Designing an antibody against ribosomal protein bL21

A valine lies exposed on a strand of bL21, a large ribosomal subunit protein from Planctomycetota, forming a hydrophobic patch flanked by charged side chains. Every structure and outcome here is a computer prediction, and no binding has been measured.

Target sequence: MYAIICDGGRQYKVTEGLLVDIDYRETAETGDSIEFDRVLAIGADTGLKLGHPNVSGAKVTAEVVGLEQGKKVFIQKFSRRKNYDARTGHRQKYTRIVIKSINA

Starting antibody Fv: VH: QVQLVQSGAEVKKPGASVKVSCKASGYTFDDYFLSWVRQAPGQGLEWMGWILTDSDRTNYAQKLQGRVTMTTDTSTSTAYMELRSLRSDDTAVYYCARGSEGLYLFFPLWGRGTLVTVSS VL: DIQMTQSPSSVSASVGDRVTITCRASQGDSYGLAWYQQKPGKAPKLLIYAASRLQSGVPSRFSGSGSGTDFTLTISSLQPEDFATYYCQQASVKSQTFGGGTKVEIK

This is the structural model for those sequences.
């Protein structure tokens, strides 16, 4: 089962237990919980559930690992922002999270 | 397949330090939580802390803050745990344990353990 | 720090018995609980992750349930190889505390 979440104008394809680098959140500290209410889709073996624009009642929860800078991580990312793909900058800040649950 | 190969048993005196190594035999560039877990003779499992294998970010159990340092050398795929100011109650088997792809918070992979004996 | 209270501390059981082990966390977590099996002289082995998901290669007689603060490991029909010590563990970035263990012994 996976979810497509939206955060800060970016989309992420996530599965439970995945490490993900999202856009930097200055106030996020190690161990903090994050909830993503903007769930655009949920994919399961039983089929795809699409949001309009969000899947009603769906949530993705995550736990903050910490700040990441200037490193590439082997995770799945989805972005519709043209500038995100064009900006391969050095030292860009990210908040690393681990996906804990996907609830429909 | 990734295996975790730990350094050999050690005997130390109180007040000394010990540094245990944990080498991944598979090749990976991904960050993983690598936890150190110890078990005193006849006792349960005690979590000591974790390190992310590439970024070197650490989080230590509160009981061990100030006495433990965890590091990694990504060029050799080796993690290290150093415990300082050893006491007799630090006698234990020390395990490294690691997540795998899609199981970052859980430990399907364990080293065989390293016995550290602290005796006078 | 999250505390994990595991009960019972030991179970005396026969082959074929249903064995139930419980774990209570001091703080709720709807996802982050694992169960491990450990035999003497061996490293722990992951059985159940995310409270109820069976790890690859683990027999289906093992099952996990629960959420929030209360979790259960069940062995539906105990086999000779299941005599071991079982640990629950919170799987959190902040803390990865283990329960005190449950020793399953032959009756």
């Amino acid at each position: 089962m996976y979810a497509i979440i939206c955060d800060g104008g970016r989309q992420y394809k996530v599965t439970e237990g995945l490490l993900v680098d999202i856009d930097y959140r200055e106030t996020a500290e190690t161990g903090d919980s994050i909830e993503f209410d903007r769930v655009l889709a949920i994919g399961a073996d039983t089929g795809l559930k699409l949001g309009h624009p969000n899947v009603s009642g769906a949530k993705v929860t995550a736990e903050v690992v910490g700040l990441e800078q200037g490193k590439k991580v082997f995770i799945q990312k989805f972005s519709r922002r043209k500038n995100y793909d064009a900006r391969t900058g050095h030292r860009q800040k990210y908040t690393r999270i681990v996906i804990k649950s996907i609830n429909a | 397949q990734v295996q975790l190969v730990q350094s050999g048993a050690e005997v130390k005196k109180p007040g000394a330090s010990v540094k245990v190594s944990c080498k991944a035999s598979g090749y990976t560039f991904d960050d993983y939580f690598l936890s150190w877990v110890r078990q005193a003779p006849g006792q349960g499992l005690e979590w000591m802390g974790w390190i992310l294998t590439d970024s070197d970010r650490t989080n230590y159990a509160q009981k061990l803050q100030g006495r433990v340092t965890m590091t990694t050398d990504t060029s050799t795929s080796t993690a290290y745990m150093e415990l300082r100011s050893l006491r007799s109650d630090d006698t234990a088997v020390y395990y490294c344990a690691r997540g795998s792809e899609g199981l970052y918070l859980f430990f399907p992979l364990w080293g065989r353990g390293t016995l550290v004996t602290v005796s006078s | 720090d999250i505390q994990m209270t595991q009960s019972p501390s030991s179970v005396s059981a026969s082959v074929g018995d249903r064995v139930t082990i419980t774990c209570r966390a001091s703080q709720g977590d709807s996802y982050g609980l694992a169960w491990y099996q450990q035999k003497p002289g061996k490293a722990p082995k992951l059985l159940i992750y995310a409270a109820s998901r069976l790890q690859s290669g683990v027999p289906s007689r093992f099952s996990g349930s629960g959420s929030g603060t209360d979790f259960t490991l069940t062995i539906s029909s105990l086999q000779p190889e299941d005599f071991a010590t079982y640990y629950c563990q919170q799987a959190s970035v902040k803390s990865q505390t283990f329960g005190g263990g449950t020793k399953v012994e032959i009756k």

H: and L: mark the heavy and light chains, each numbered sequentially, and unprefixed residues belong to the target. The valine is V65, contacted at the start by H:F33, H:L52, H:R57 and L:V93. Around it, H:D31 forms a salt bridge with R96, L:D29 with K100, and L:R53 with E16. Each variant is built on and compared with the reference, the best design so far.

What does H:L103F do in CDR-H3? The variant ranks worse. Neither side chain makes steady target contact, but H:L105 loses its packing on V98, so the bulkier ring may act indirectly by shifting the loop.

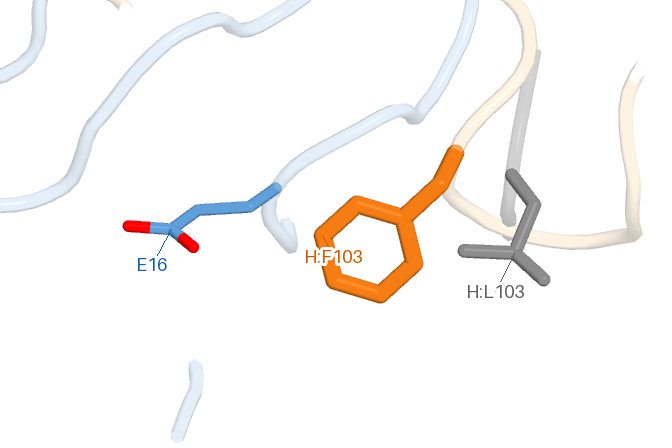
H:L103F near E16, with the old side chain in gray, the new one in orange and the target in blue. These views use one predicted model apiece and draw its polar contacts as dashes; the description keeps to bonds found in a majority of the models.

How does L:Y31D fare in CDR-L1? Predicted binding is greatly reduced. The tyrosine packs against E16, K100 and S101, whereas the aspartate variant cannot be placed reliably on the target. Losing the ring and bringing negative charge near E16 could both contribute.

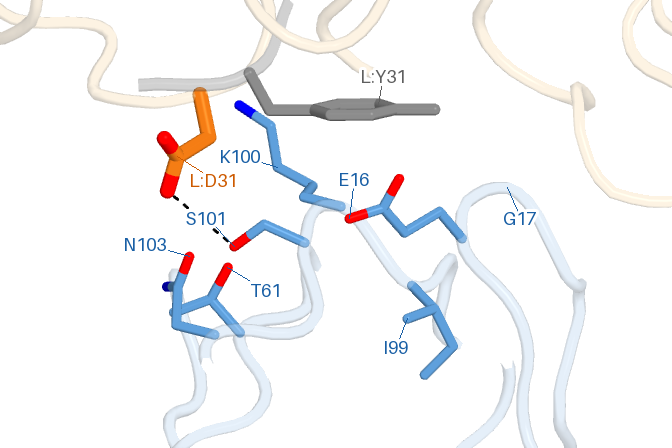
L:Y31D with E16, K100, S101 and nearby residues.

What follows from H:F33I in CDR-H1? The modelled interface deteriorates sharply. Phenylalanine covers L19 and V65, and with isoleucine the binding mode becomes uncertain. Both are hydrophobic, so the ring's reach and flat shape probably matter.

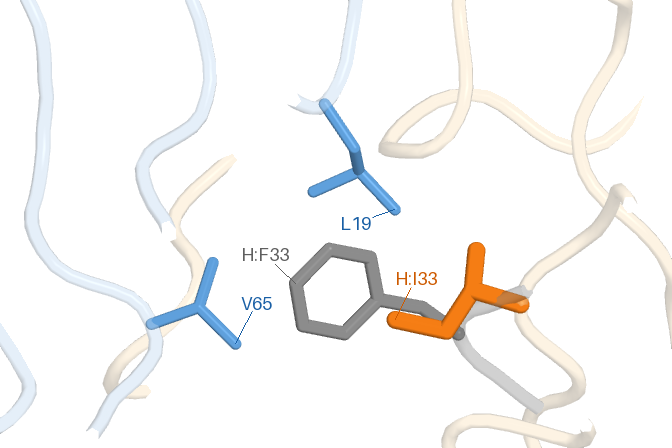
H:F33I with L19 and V65.

What happens with H:L103P? It ranks far worse, with no dependable pose. The leucine has no steady contact to lose, but proline restricts the backbone and removes its amide hydrogen, which may distort CDR-H3.

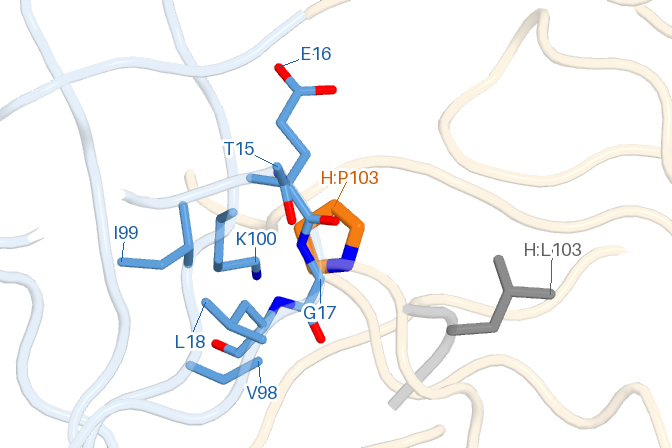
H:L103P laid onto the reference pose, with E16, G17, V98 and nearby residues.

What is the effect of L:K94Y in CDR-L3? Predicted affinity is much lower. The lysine rests against G31 while its backbone hydrogen-bonds to E63, and the tyrosine variant has no trustworthy pose. A rigid ring may not fit where a flexible chain does.

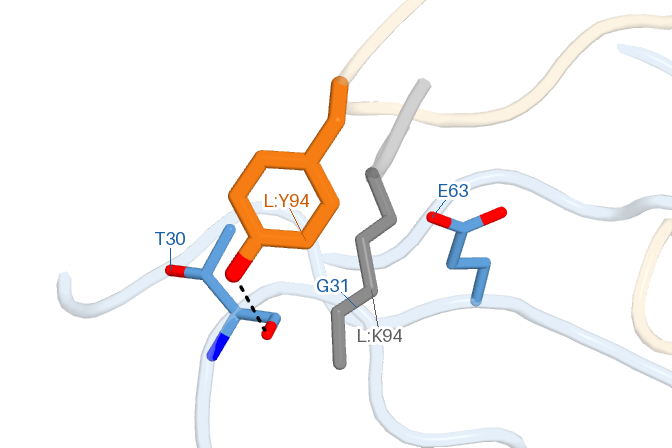
L:K94Y with T30, G31 and E63.

How does H:Y32N + H:L103H, spanning CDR-H1 and CDR-H3, compare? The modelled interface improves, and this becomes the reference. Neither original residue has steady target contact. H:N32 now grazes L19, H:H103 still makes no lasting contact, and H:Y104 gains packing on L18. The loops may settle differently, but neither mutation can be credited alone.

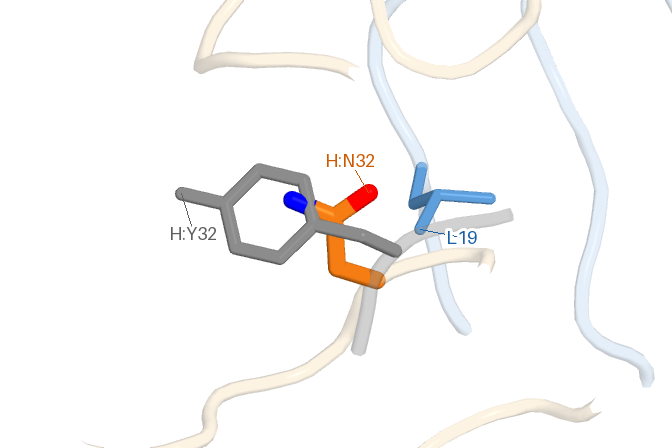
H:Y32N with L19.

What does L:Y31F do? Predicted binding is improved, and the mutation is kept. In the reference the tyrosine packs only on S101, while phenylalanine also lies against K100, plausibly along its aliphatic stem.

The change spreads across the interface. H:D31 reaches L19, H:E101 hydrogen-bonds to T15, and H:G102 bonds backbone to backbone with E16. Meanwhile H:Y104 leaves L18, H:L105 leaves V98, and L:A91 loses its backbone bond to K100. The benefit may therefore reflect a shifted pose as much as the missing hydroxyl.

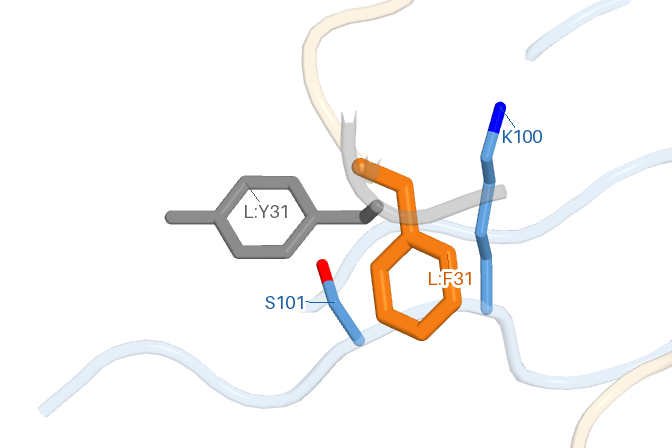
L:Y31F with K100 and S101, the old binder laid onto the new pose.

How does L:V93N fare in CDR-L3? The variant ranks far worse. Valine packs on E63 and V65 and hydrogen-bonds to E63 through its backbone, while asparagine leaves the pose unresolved. Its longer amide side chain may fit poorly so close to the strand.

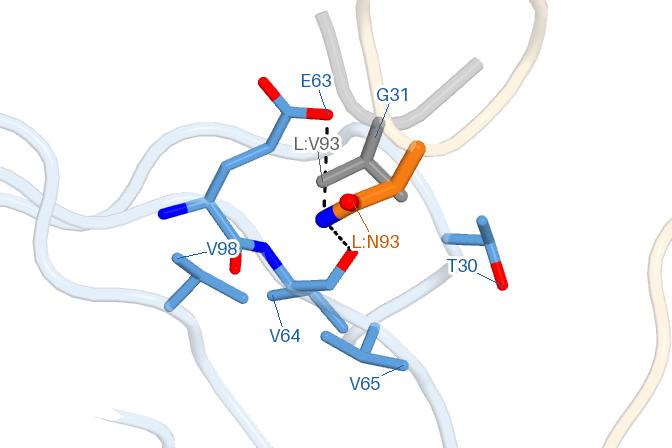
L:V93N with E63, V64, V65 and nearby residues.

What comes of H:D54Y in CDR-H2? Predicted binding is essentially unchanged, and the reference stays. The aspartate's salt bridge to R96 disappears, tyrosine finds no steady contact, and H:R57 slips off V65. However, H:D31 takes over the salt bridge and H:S55 hydrogen-bonds to R96, which probably compensates.

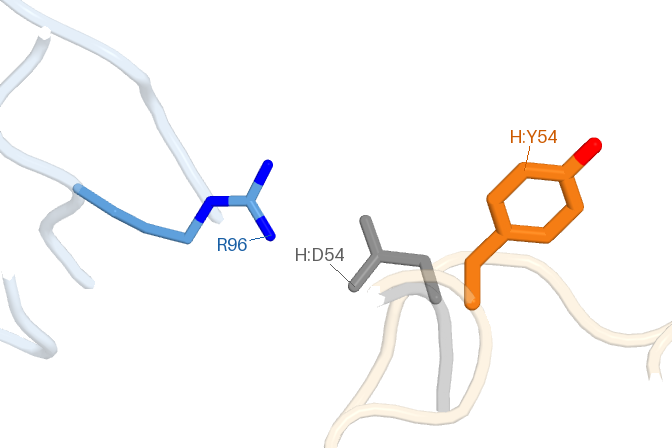
H:D54Y with R96.

And H:S55F, one position along? The modelled interface deteriorates markedly. Serine only brushes E68 and R96. Phenylalanine packs on R96 and L:A91 regains its bond to K100, but the H:D54 salt bridge is lost, along with H:R57 packing on V65 and the H:E101 bond to T15. The ring seems to crowd out the arginine's charged partner.

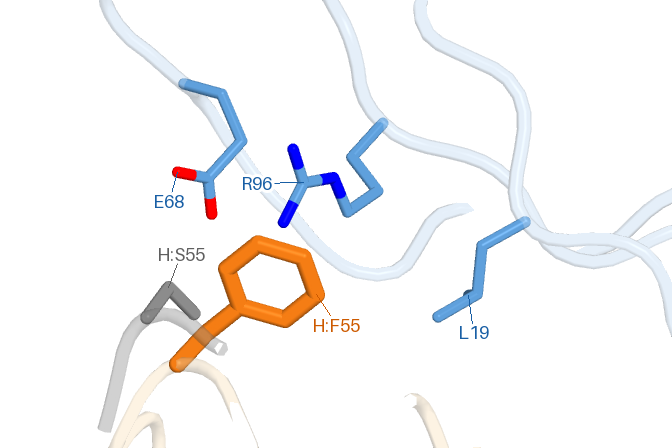
H:S55F with L19, E68 and R96.

What does H:D31Y + H:R57F do in CDR-H1 and CDR-H2? Predicted affinity is lower. Position H:31 trades contact with L19 for packing on R96. H:R57 packs on V65 and G66, hydrogen-bonds to the L67 backbone and pairs with E68, whereas phenylalanine keeps only G66.

H:D54 now sits near the like-charged E68, and CDR-H3 loses contacts with T15, E16 and V98, although L:F31 gains E63 and V98. Removing the positive charge is a plausible cost, but the two mutations are not separated.

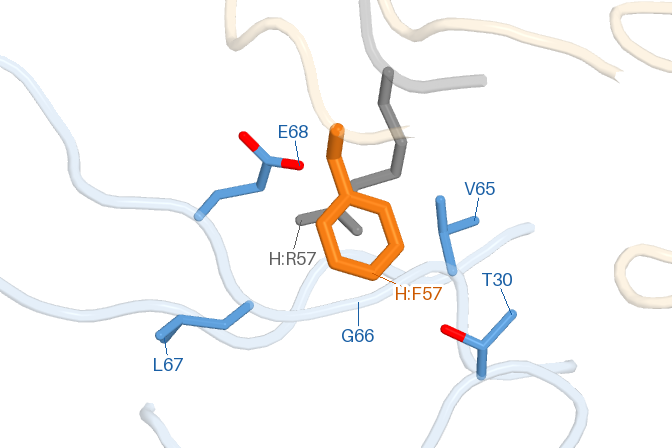
H:R57F with V65, G66, L67 and E68.

How does H:D54S + L:S92K, in CDR-H2 and CDR-L3, compare? It ranks about the same and is not carried forward. Serine at H:54 gives up the R96 salt bridge, and H:D31 again steps in, leaving L19. The lysine at L:92, like the serine before it, only skims E63, so opposite charges yield no salt bridge here.

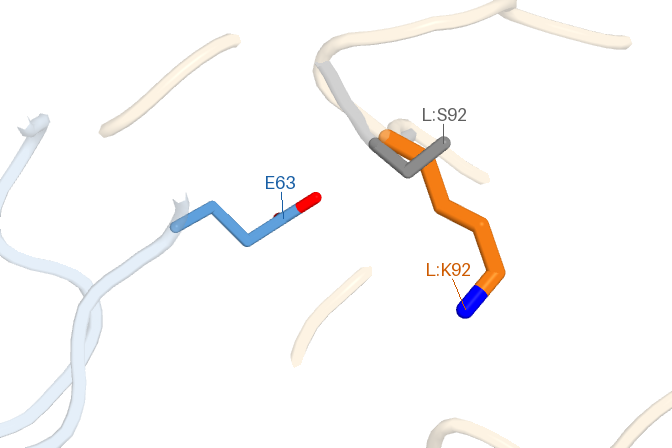
L:S92K with E63.

What happens with H:L52Y in CDR-H2? Predicted binding is strongly reduced. Leucine sits lightly against L19, V65 and R96, while tyrosine packs on R96 and hydrogen-bonds to it. H:D31 moves from L19 to R96 and H:W50 reaches T30, but H:D54 approaches E68 and CDR-H3 loses its bonds to T15 and E16. The larger side chain may gain local contacts by displacing the antibody.

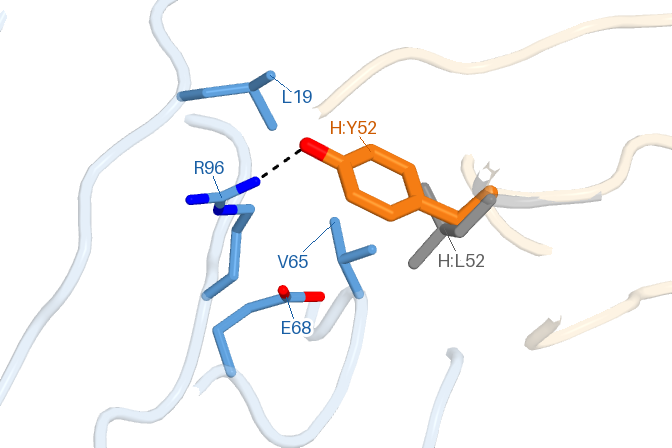
H:L52Y with L19, V65, E68 and R96, the old binder laid onto the new pose.

What is the effect of H:Y104K in CDR-H3? The variant ranks better and becomes the reference. The tyrosine hydrogen-bonds to E63 and packs on V98 and K100. Lysine instead lies along L18 and L19 and forms a backbone-to-backbone hydrogen bond with G17.

H:H103 gains G17, H:L105 regains V98, and L:F31 reaches E63, while the bonds to T15 and E16 and the H:D31 contact with L19 are lost. With no salt bridge involved, lysine's flexibility and hydrocarbon stem probably matter more than its charge.

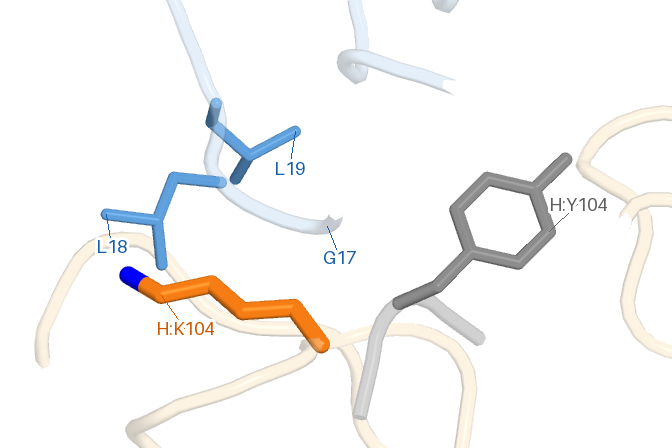
H:Y104K with G17, L18 and L19, the old binder laid onto the new pose.

What does H:R57K + L:F31Y + L:V93S do? Predicted affinity is higher, and all three mutations are kept. Like valine, L:S93 contacts V65 and bonds to E63 through its backbone, but it adds hydrogen bonds to the E63 side chain and the V64 backbone. Serine may be small enough to fit where asparagine is not.

H:K57 keeps only slight contact with L67 and E68, giving up the arginine's packing and bonds. The restored L:Y31 retains K100 but loses the phenylalanine's contacts with E63, V98 and I99, while H:H103 gains E16. The serine's bonds offer a likely explanation, though no variant isolates them.

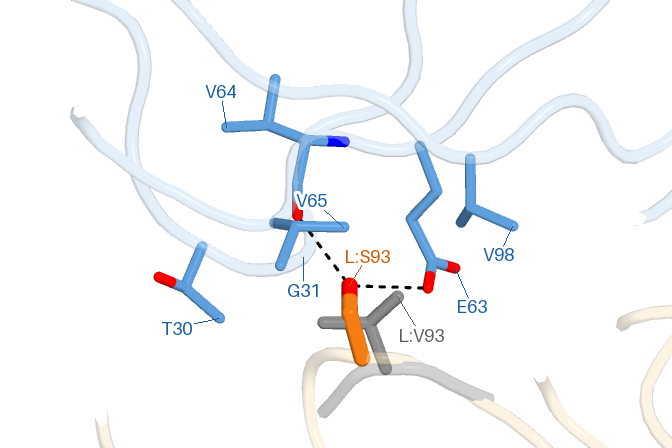
L:V93S with E63, V64, V65 and nearby residues.

This design is the best overall and ranks far better than the start, with a confidently modelled interface. It carries H:Y32N + H:R57K + H:L103H + H:Y104K + L:V93S.

Final Fv: VH: QVQLVQSGAEVKKPGASVKVSCKASGYTFDDNFLSWVRQAPGQGLEWMGWILTDSDKTNYAQKLQGRVTMTTDTSTSTAYMELRSLRSDDTAVYYCARGSEGHKLFFPLWGRGTLVTVSS VL: DIQMTQSPSSVSASVGDRVTITCRASQGDSYGLAWYQQKPGKAPKLLIYAASRLQSGVPSRFSGSGSGTDFTLTISSLQPEDFATYYCQQASSKSQTFGGGTKVEIK

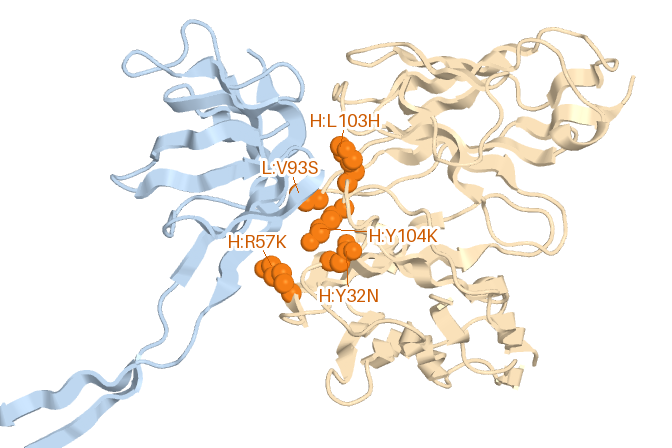
The final complex, with the target in pale blue, the binder in pale orange and side chains that differ from the start as orange spheres.

For this target, the predictions favor hydrophobic cover over L19 and V65, with an aromatic ring at H:33 supported by H:W50 and H:L52. They favor a flexible H:K104 along G17 to L19, H:L105 on V98, an aromatic L:31 against K100, and a small L:93 with L:K94 beside the E63 strand. Around this core, R96 takes an aspartate from either H:54 or H:31, K100 pairs with L:D29, and E16 with L:R53. Positive charge at H:57 near E68 is a more tentative preference.

The predictions disfavor aromatic rings at H:52, H:55 and L:94, phenylalanine or proline at H:103, isoleucine at H:33, aspartate at L:31 and asparagine at L:93.